# Minibinder variants against a DNA starvation/stationary phase protection protein

The surface this minibinder covers lies on a DNA starvation/stationary phase protection protein from Bacilli. It combines several helices with an exposed loop and is largely polar, with many charged side chains. The 92-residue binder meets it mainly through its first two helices.

Target sequence: MSNQKLINFLNQELSNFSVMYIKLHRYHWFVQGRHFFHLHKLFEELYTEMAADIDTLAERILAIGGKPLATMSKFLEETTLVEAQADDKENELISQLISDYGQMVRELNETGRKLAEEQQDQPTIDLLNELQGKFEKHIWMFNAYLAYE

Starting binder sequence: SVPRQEGLLKNLRTLVHKLKKTLSKLENGEDIDFMRQRGKKLIDAAKIIIMTVEKYLANPDPDDDPELEKQIKRAIKALKKIIKELEERLKR

Here is the predicted structure of the unmutated complex.
């Protein structure tokens, strides 16, 4: 009946995407190590993808009658992620990304799916599934990076 | 380094604030279903951060500020306490 719980969830994820967007820029700028050129480009690709995901999610919130959060203070309050620390070592950055994408995947799969199904909101279910699959692919690639010698 | 200590301390305090807010909303009956799921996910994030900070404390940088180290240890204790309180509430 009321979709406010779903809107609150989508705004939590919009906040996570917004924080991740800035974290990916930080990693893009400050990564150091022998894989710099590859990671520098990869993080740019990822924050570019995140920018598109932010827009898609905010417009879905509008389409279902919600109001997307649109200030940095509200993003920081509602995110379930933490901001980046001052540590730019490659493996630590990759581990943080695995953790952050993993957090978002669990939230999309467990909380988001349930709330969207309660609303019979198939377009939101489809969006959440697409985001989950894309983030799971990123996690797989990051784990492969950490596994190689 | 002092900047790394400051970042860790900020992140710990932020999670303490958010877990306390989540518990308060649950006790007031606000958005119970959403707040229960948010609480579970914030606890997951907090446990990961505690592991990261405890690893750092075991191998501190030579330039670390001893006062910030004390504040970080206090923040870890506060975070562990609110995690336990929220976990107990979520069992109900």

All structures here are computed, and every effect on binding reflects a calculated interface score rather than a measurement. Each trial is compared with the parent sequence, the best design up to that point. Mutations are always in the binder.

## Trial 1: N11Y, Q37H, R38S, I49F

Binder N11 rests against target V82 and hydrogen-bonds to the E83 backbone, Q37 contacts target T111, and I49 grazes target V82. Binder R38 hydrogen-bonds to target Q12 and the backbone of E77 and E78.

The variant scores far below the parent sequence and cannot be placed reliably. Losing the N11 and R38 hydrogen bonds is a plausible cause, though the four mutations are not separated.

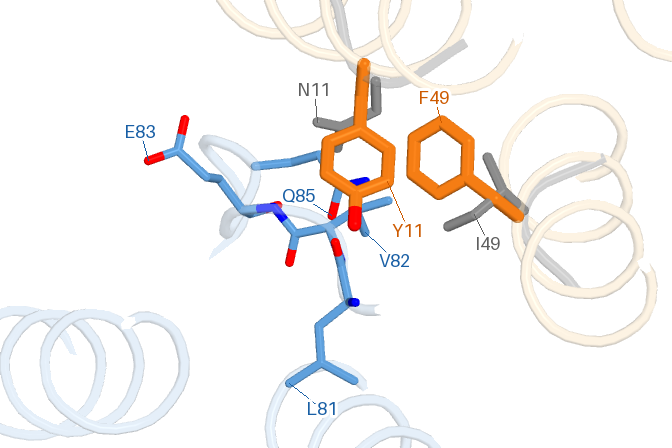
N11Y and I49F overlaid on the earlier pose near target V82, E83 and Q85, with old side chains gray, new ones orange and target residues blue. Only one of the repeated predictions is pictured each time, with dashes for its possible hydrogen bonds; the text goes by what most predictions agree on, which may be fewer bonds.

## Trial 2: F34Y

On binder helix 2, F34 nestles against target N8, F9 and Q12. Tyrosine here is predicted to be strongly deleterious, and its pose is uncertain. Only a hydroxyl is added, which suggests that the site lacks room or a hydrogen-bond partner for it.

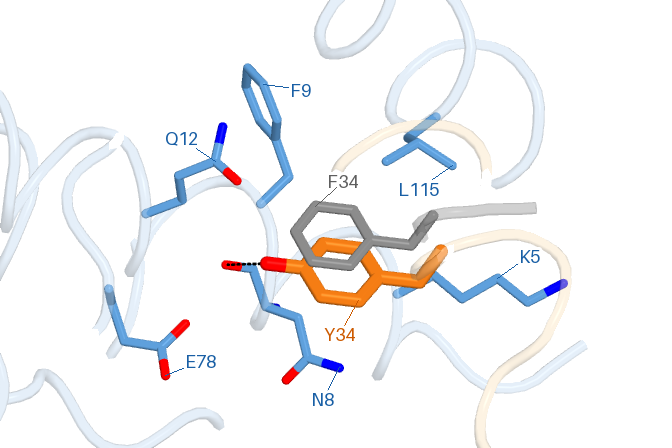
F34Y beside target N8, F9 and Q12.

## Trial 3: R38F

From helix 2, R38 links target Q12 with the backbone of E77 and E78. Replacing it with phenylalanine is expected to reduce affinity sharply, and no dependable pose emerges. A phenyl ring supplies bulk but donates no hydrogen bonds, so arginine's polar end probably matters.

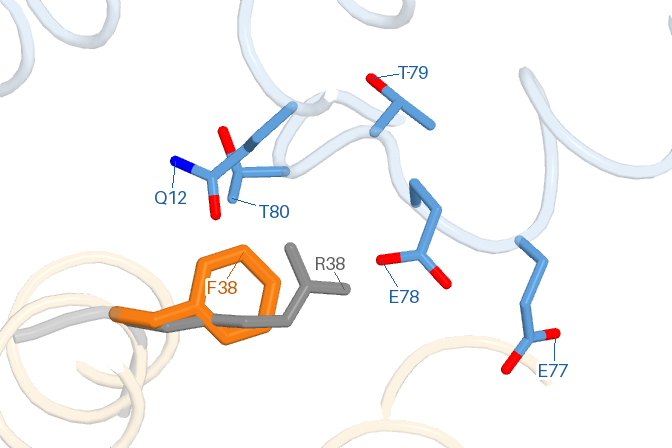
R38F overlaid on the earlier pose near target Q12, E77 and E78.

## Trial 4: P3I, K21Y, A45I, I49W

Binder K21 forms a salt bridge with target E77. The others make faint contacts: P3 with target A86, A45 with target T80 and Q103, and I49 with target V82.

Together the mutations score far below the parent sequence, leaving the binding geometry unresolved. Crowding by larger side chains or loss of the salt bridge could be responsible.

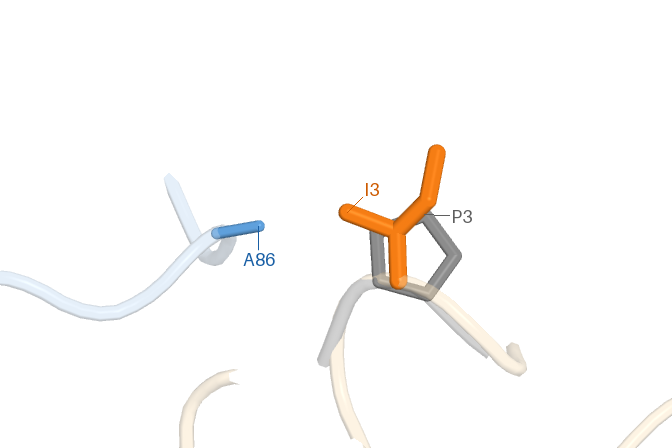
P3I overlaid on the earlier pose near target A86.

## Trial 5: I32N

I32 sits in the binder loop just before helix 2, with no consistent target contact. Asparagine is predicted to be strongly beneficial, and I32N joins the parent sequence.

N32 and F34 both gain contact with target K5. Binder D33 moves its salt bridge from target K5 to K114, though it also nears the like-charged E118. A polar residue may suit this exposed loop better and help seat the start of helix 2.

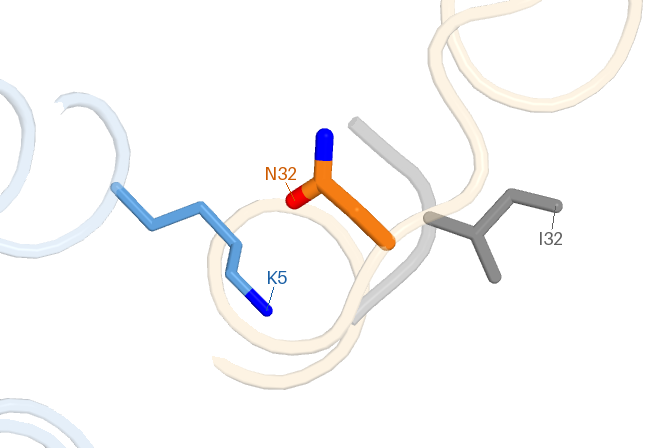
I32N beside target K5.

## Trial 6: K10A, D33P, Q37A, R38V

Binder K10 and D33 form salt bridges with target E83 and K114, respectively. Q37 lies against target T111, and R38 bonds to target Q12, E77 and E78.

A large reduction in affinity is expected, and the variant has no trustworthy placement. Removing R38 may be enough, as trial 3 suggests, but the lost salt bridges could contribute.

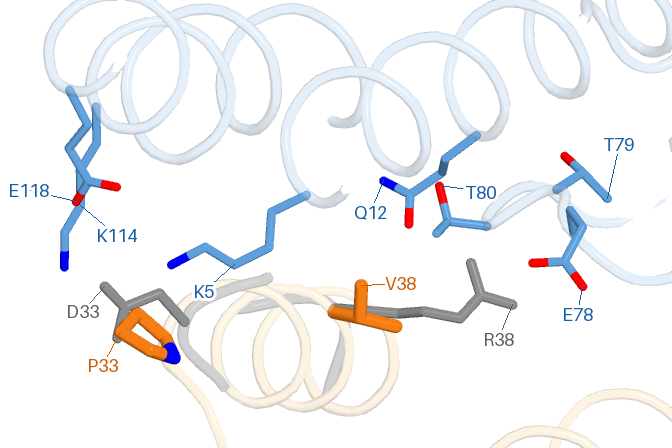
R38V and D33P overlaid on the earlier pose near target Q12, E78 and K114.

## Trial 7: Q37L, Y56V

In helix 2, Q37 contacts target T111, while Y56 has no regular partner on the target. The pair is predicted to be neutral and is not kept.

L37 touches target T111 and K114, V56 remains uninvolved, and binder D33 regains a salt bridge with target K5. The glutamine's amide appears dispensable.

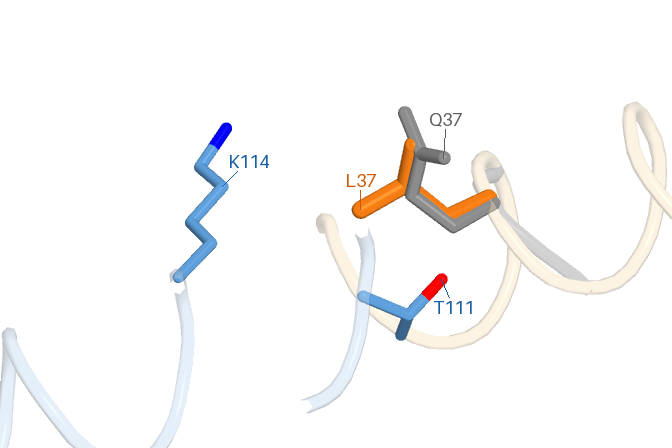
Q37L beside target T111 and K114.

## Trial 8: L8M, H17R, I48Y, I49L

On helix 1, L8 contacts target Q85 and H17 hydrogen-bonds to target E77. On helix 2, I48 skims target S99 and R106, and I49 skims target V82.

This variant scores above the parent sequence, and all four mutations carry forward. R17 forms a salt bridge with target E77 and Y48 settles against target S99, while M8 and L49 only brush target Q85. Binder N11 gains contact with target Q85, and binder K18 adds a hydrogen bond to the target E77 backbone. The charge pairing and broader aromatic surface are plausible contributors, but neither is tested alone.

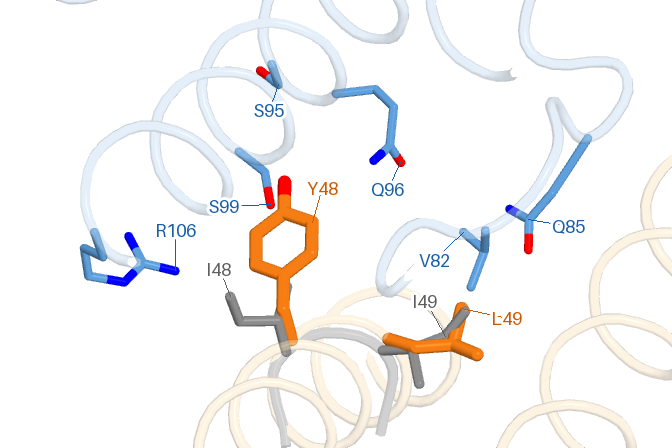
I48Y and I49L near target V82, Q85, S99 and R106.

## Trial 9: G7A, K41G

G7 on helix 1 lightly touches target Q85. K41 on helix 2 runs along target R106 and E107, pairs with E110, and hydrogen-bonds through its backbone to Q103.

The variant scores about level with the parent sequence, which stays. A7 fits more closely against target Q85, and G41 retains only the backbone bond. Binder Q37 gains contacts with target F9 and Q12, while D33 and F34 leave target K5. The lysine side chain may contribute little, or gains elsewhere may offset its loss.

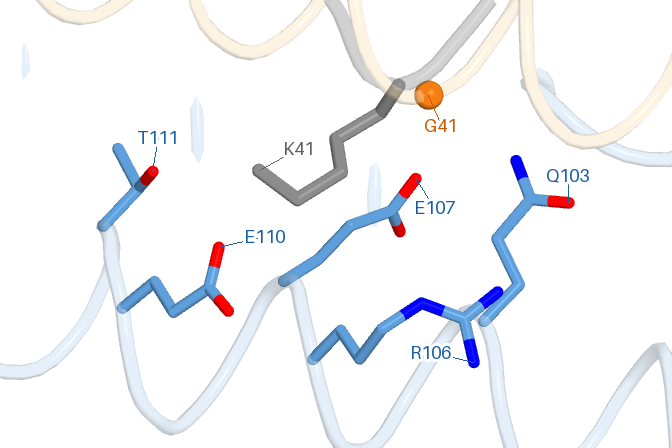
K41G near target Q103, R106, E107 and E110.

## Trial 10: G7A, D33S, R38P, D44G

Binder G7 grazes target Q85, and D33 and D44 pair with target K5 and R106, respectively. R38 has its hydrogen bonds plus a salt bridge with target E78.

The combination is predicted to be highly deleterious, and its contacts cannot be assigned. Proline removes arginine's bonding groups and, along with the new glycine, may destabilize helix 2.

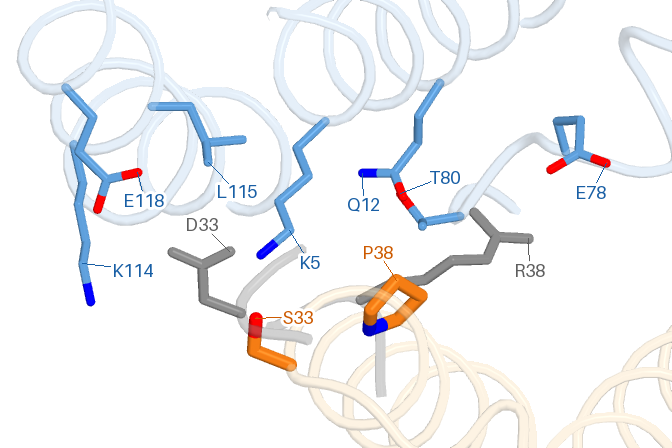
R38P and D33S near target K5, Q12, E78 and K114.

## Trial 11: K21R

K21 on helix 1 makes a salt bridge with target E77. Arginine is expected to leave affinity essentially unchanged and is not adopted. R21 reaches both target E77 and E78, but an extra salt bridge may add little where lysine already supplies positive charge.

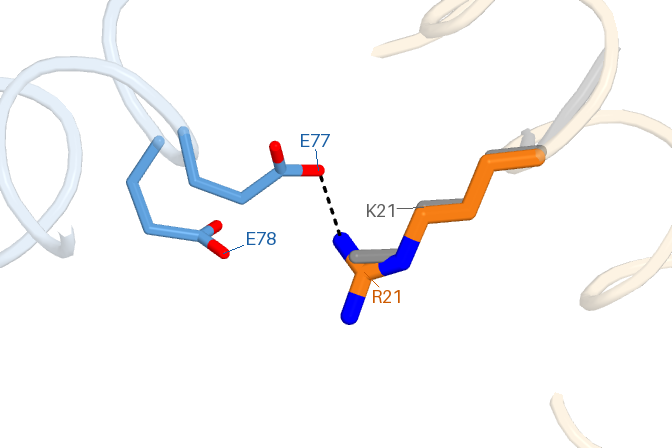
K21R beside target E77 and E78.

## Trial 12: G7A, Q37G

Binder G7 makes marginal contact with target Q85, and Q37 leans on target T111. The predicted effect is neutral, so the parent sequence stands.

A7 gains contact with target Q85, while G37 scarcely reaches T111. Binder D33 shifts from target K5 to K114, and Y48 hydrogen-bonds to the target S95 backbone. As in trial 7, glutamine seems unnecessary at position 37.

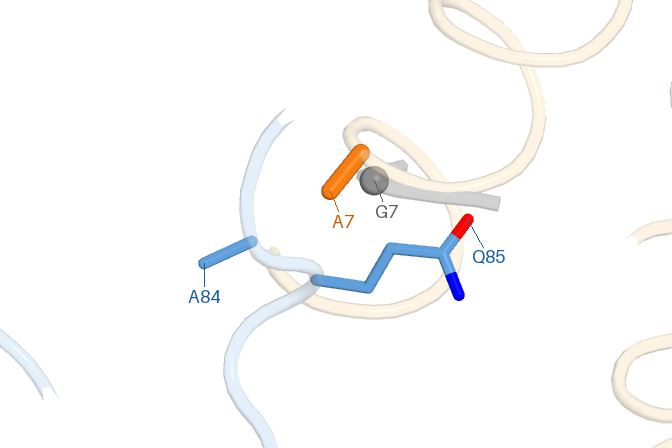
G7A beside target A84 and Q85.

## Trial 13: R4K, K18L, D33K, L42W

Binder R4 and D33 pair with target E92 and K5, respectively. K18 hydrogen-bonds to the target backbone at L76, E77 and T79, and L42 rests on target T80.

The result scores far below the parent sequence, without a reliable pose. Leucine cannot replace lysine's hydrogen bonds, although charge reversal at position 33 or tryptophan's bulk could also explain the drop.

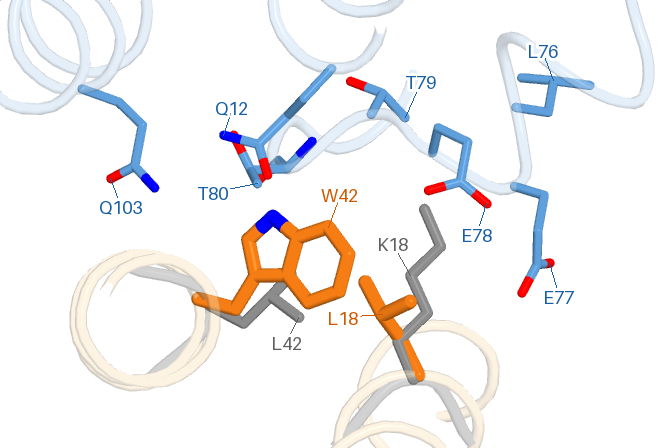
K18L and L42W overlaid on the earlier pose near target L76, E77, T79 and T80.

## Trial 14: R4S, G7T

Early in helix 1, R4 forms a salt bridge with target E92, and G7 just reaches target Q85. These mutations are expected to reduce affinity greatly, and the binder's placement becomes uncertain.

Serine cannot keep the salt bridge, and branched threonine may crowd a spot that accepts alanine in trials 9 and 12. Either could dominate.

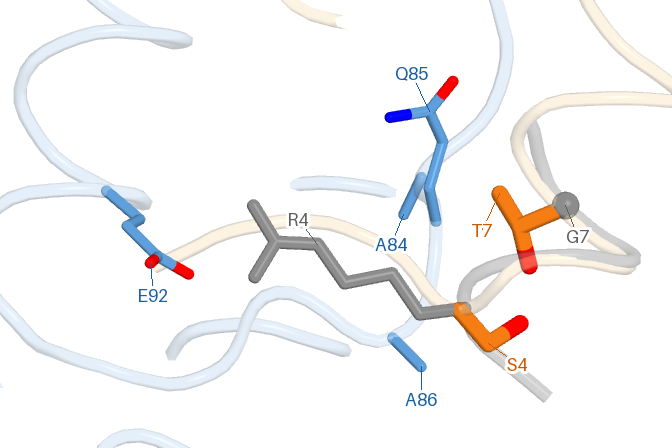
R4S and G7T overlaid on the earlier pose near target Q85 and E92.

## Trial 15: Q37G, K41G

These residues lie one turn apart on helix 2. Q37 contacts target T111, while K41 engages target Q103, R106, E107 and E110. The double mutation is predicted to be beneficial and enters the parent sequence.

G37 has little contact with target T111, and G41 keeps its backbone bond to target Q103. Binder D44 now touches that glutamine too, and the binder A45 backbone hydrogen-bonds to it. Removing both long side chains may let the helix sit closer, despite glycine's usual cost to helix stability. Each mutation appears earlier in a neutral variant, but alongside G7A, so cooperation between them remains an inference.

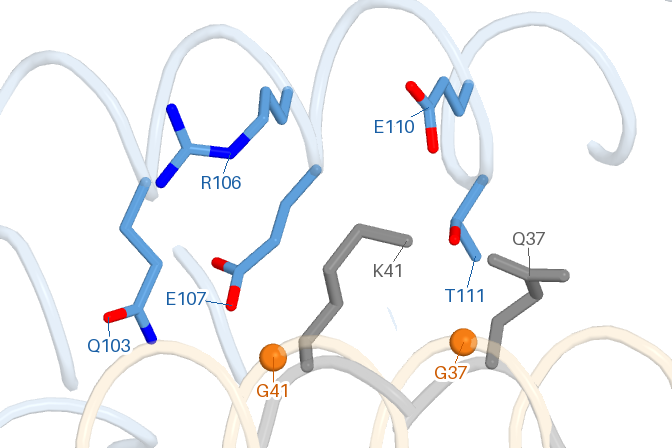
K41G and Q37G near target Q103, E107, E110 and T111.

## Trial 16: L42H

L42 on helix 2 lies against target T80. Histidine scores about the same as the parent sequence and is not retained. H42 preserves the contact, suggesting that this spot accepts a medium-sized side chain of either polarity.

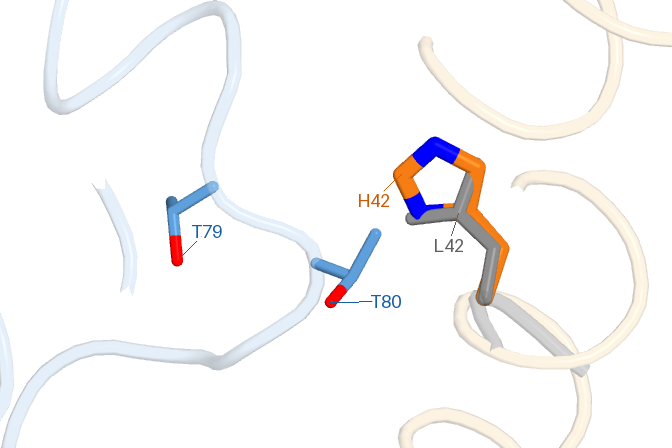
L42H beside target T79 and T80.

## The best design and what the target favors

The best design is the trial 15 variant, carrying L8M, H17R, I32N, Q37G, K41G, I48Y and I49L. It scores far above the start, and its interface is predicted with confidence.

Final binder sequence: SVPRQEGMLKNLRTLVRKLKKTLSKLENGEDNDFMRGRGKGLIDAAKYLIMTVEKYLANPDPDDDPELEKQIKRAIKALKKIIKELEERLKR

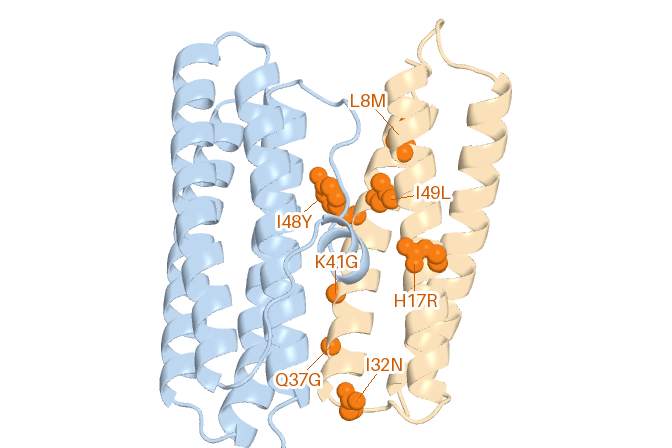
The final complex, with the target pale blue, the binder pale orange and side chains that differ from the start as orange spheres.

The predictions favor positively charged hydrogen-bond donors around target E77 and E78. Binder R38 and K18 engage the backbone there, while R17 and either lysine or arginine at position 21 supply salt bridges. Binder R4, K10 and D44 complement target E92, E83 and R106, and binder N11 and L15 cover target V82. Single mutations give the clearest support for R38, for F34 against target N8, F9 and Q12, and for asparagine at position 32 beside target K5.

Along helix 2, the models favor glycine at both 37 and 41, with backbone hydrogen bonds to target Q103, and accept leucine or histidine at 42. Y48 covers target Q96 and S99, though its benefit, like that of R17, is seen only in combination.

The predictions argue against replacing R38 or adding a hydroxyl to F34. With less certainty, because the mutations come in groups, they also disfavor hydrophobic replacement of K18, large aromatics at 11, 42 or 49, and losing the charge at position 4 while placing a branched residue at 7.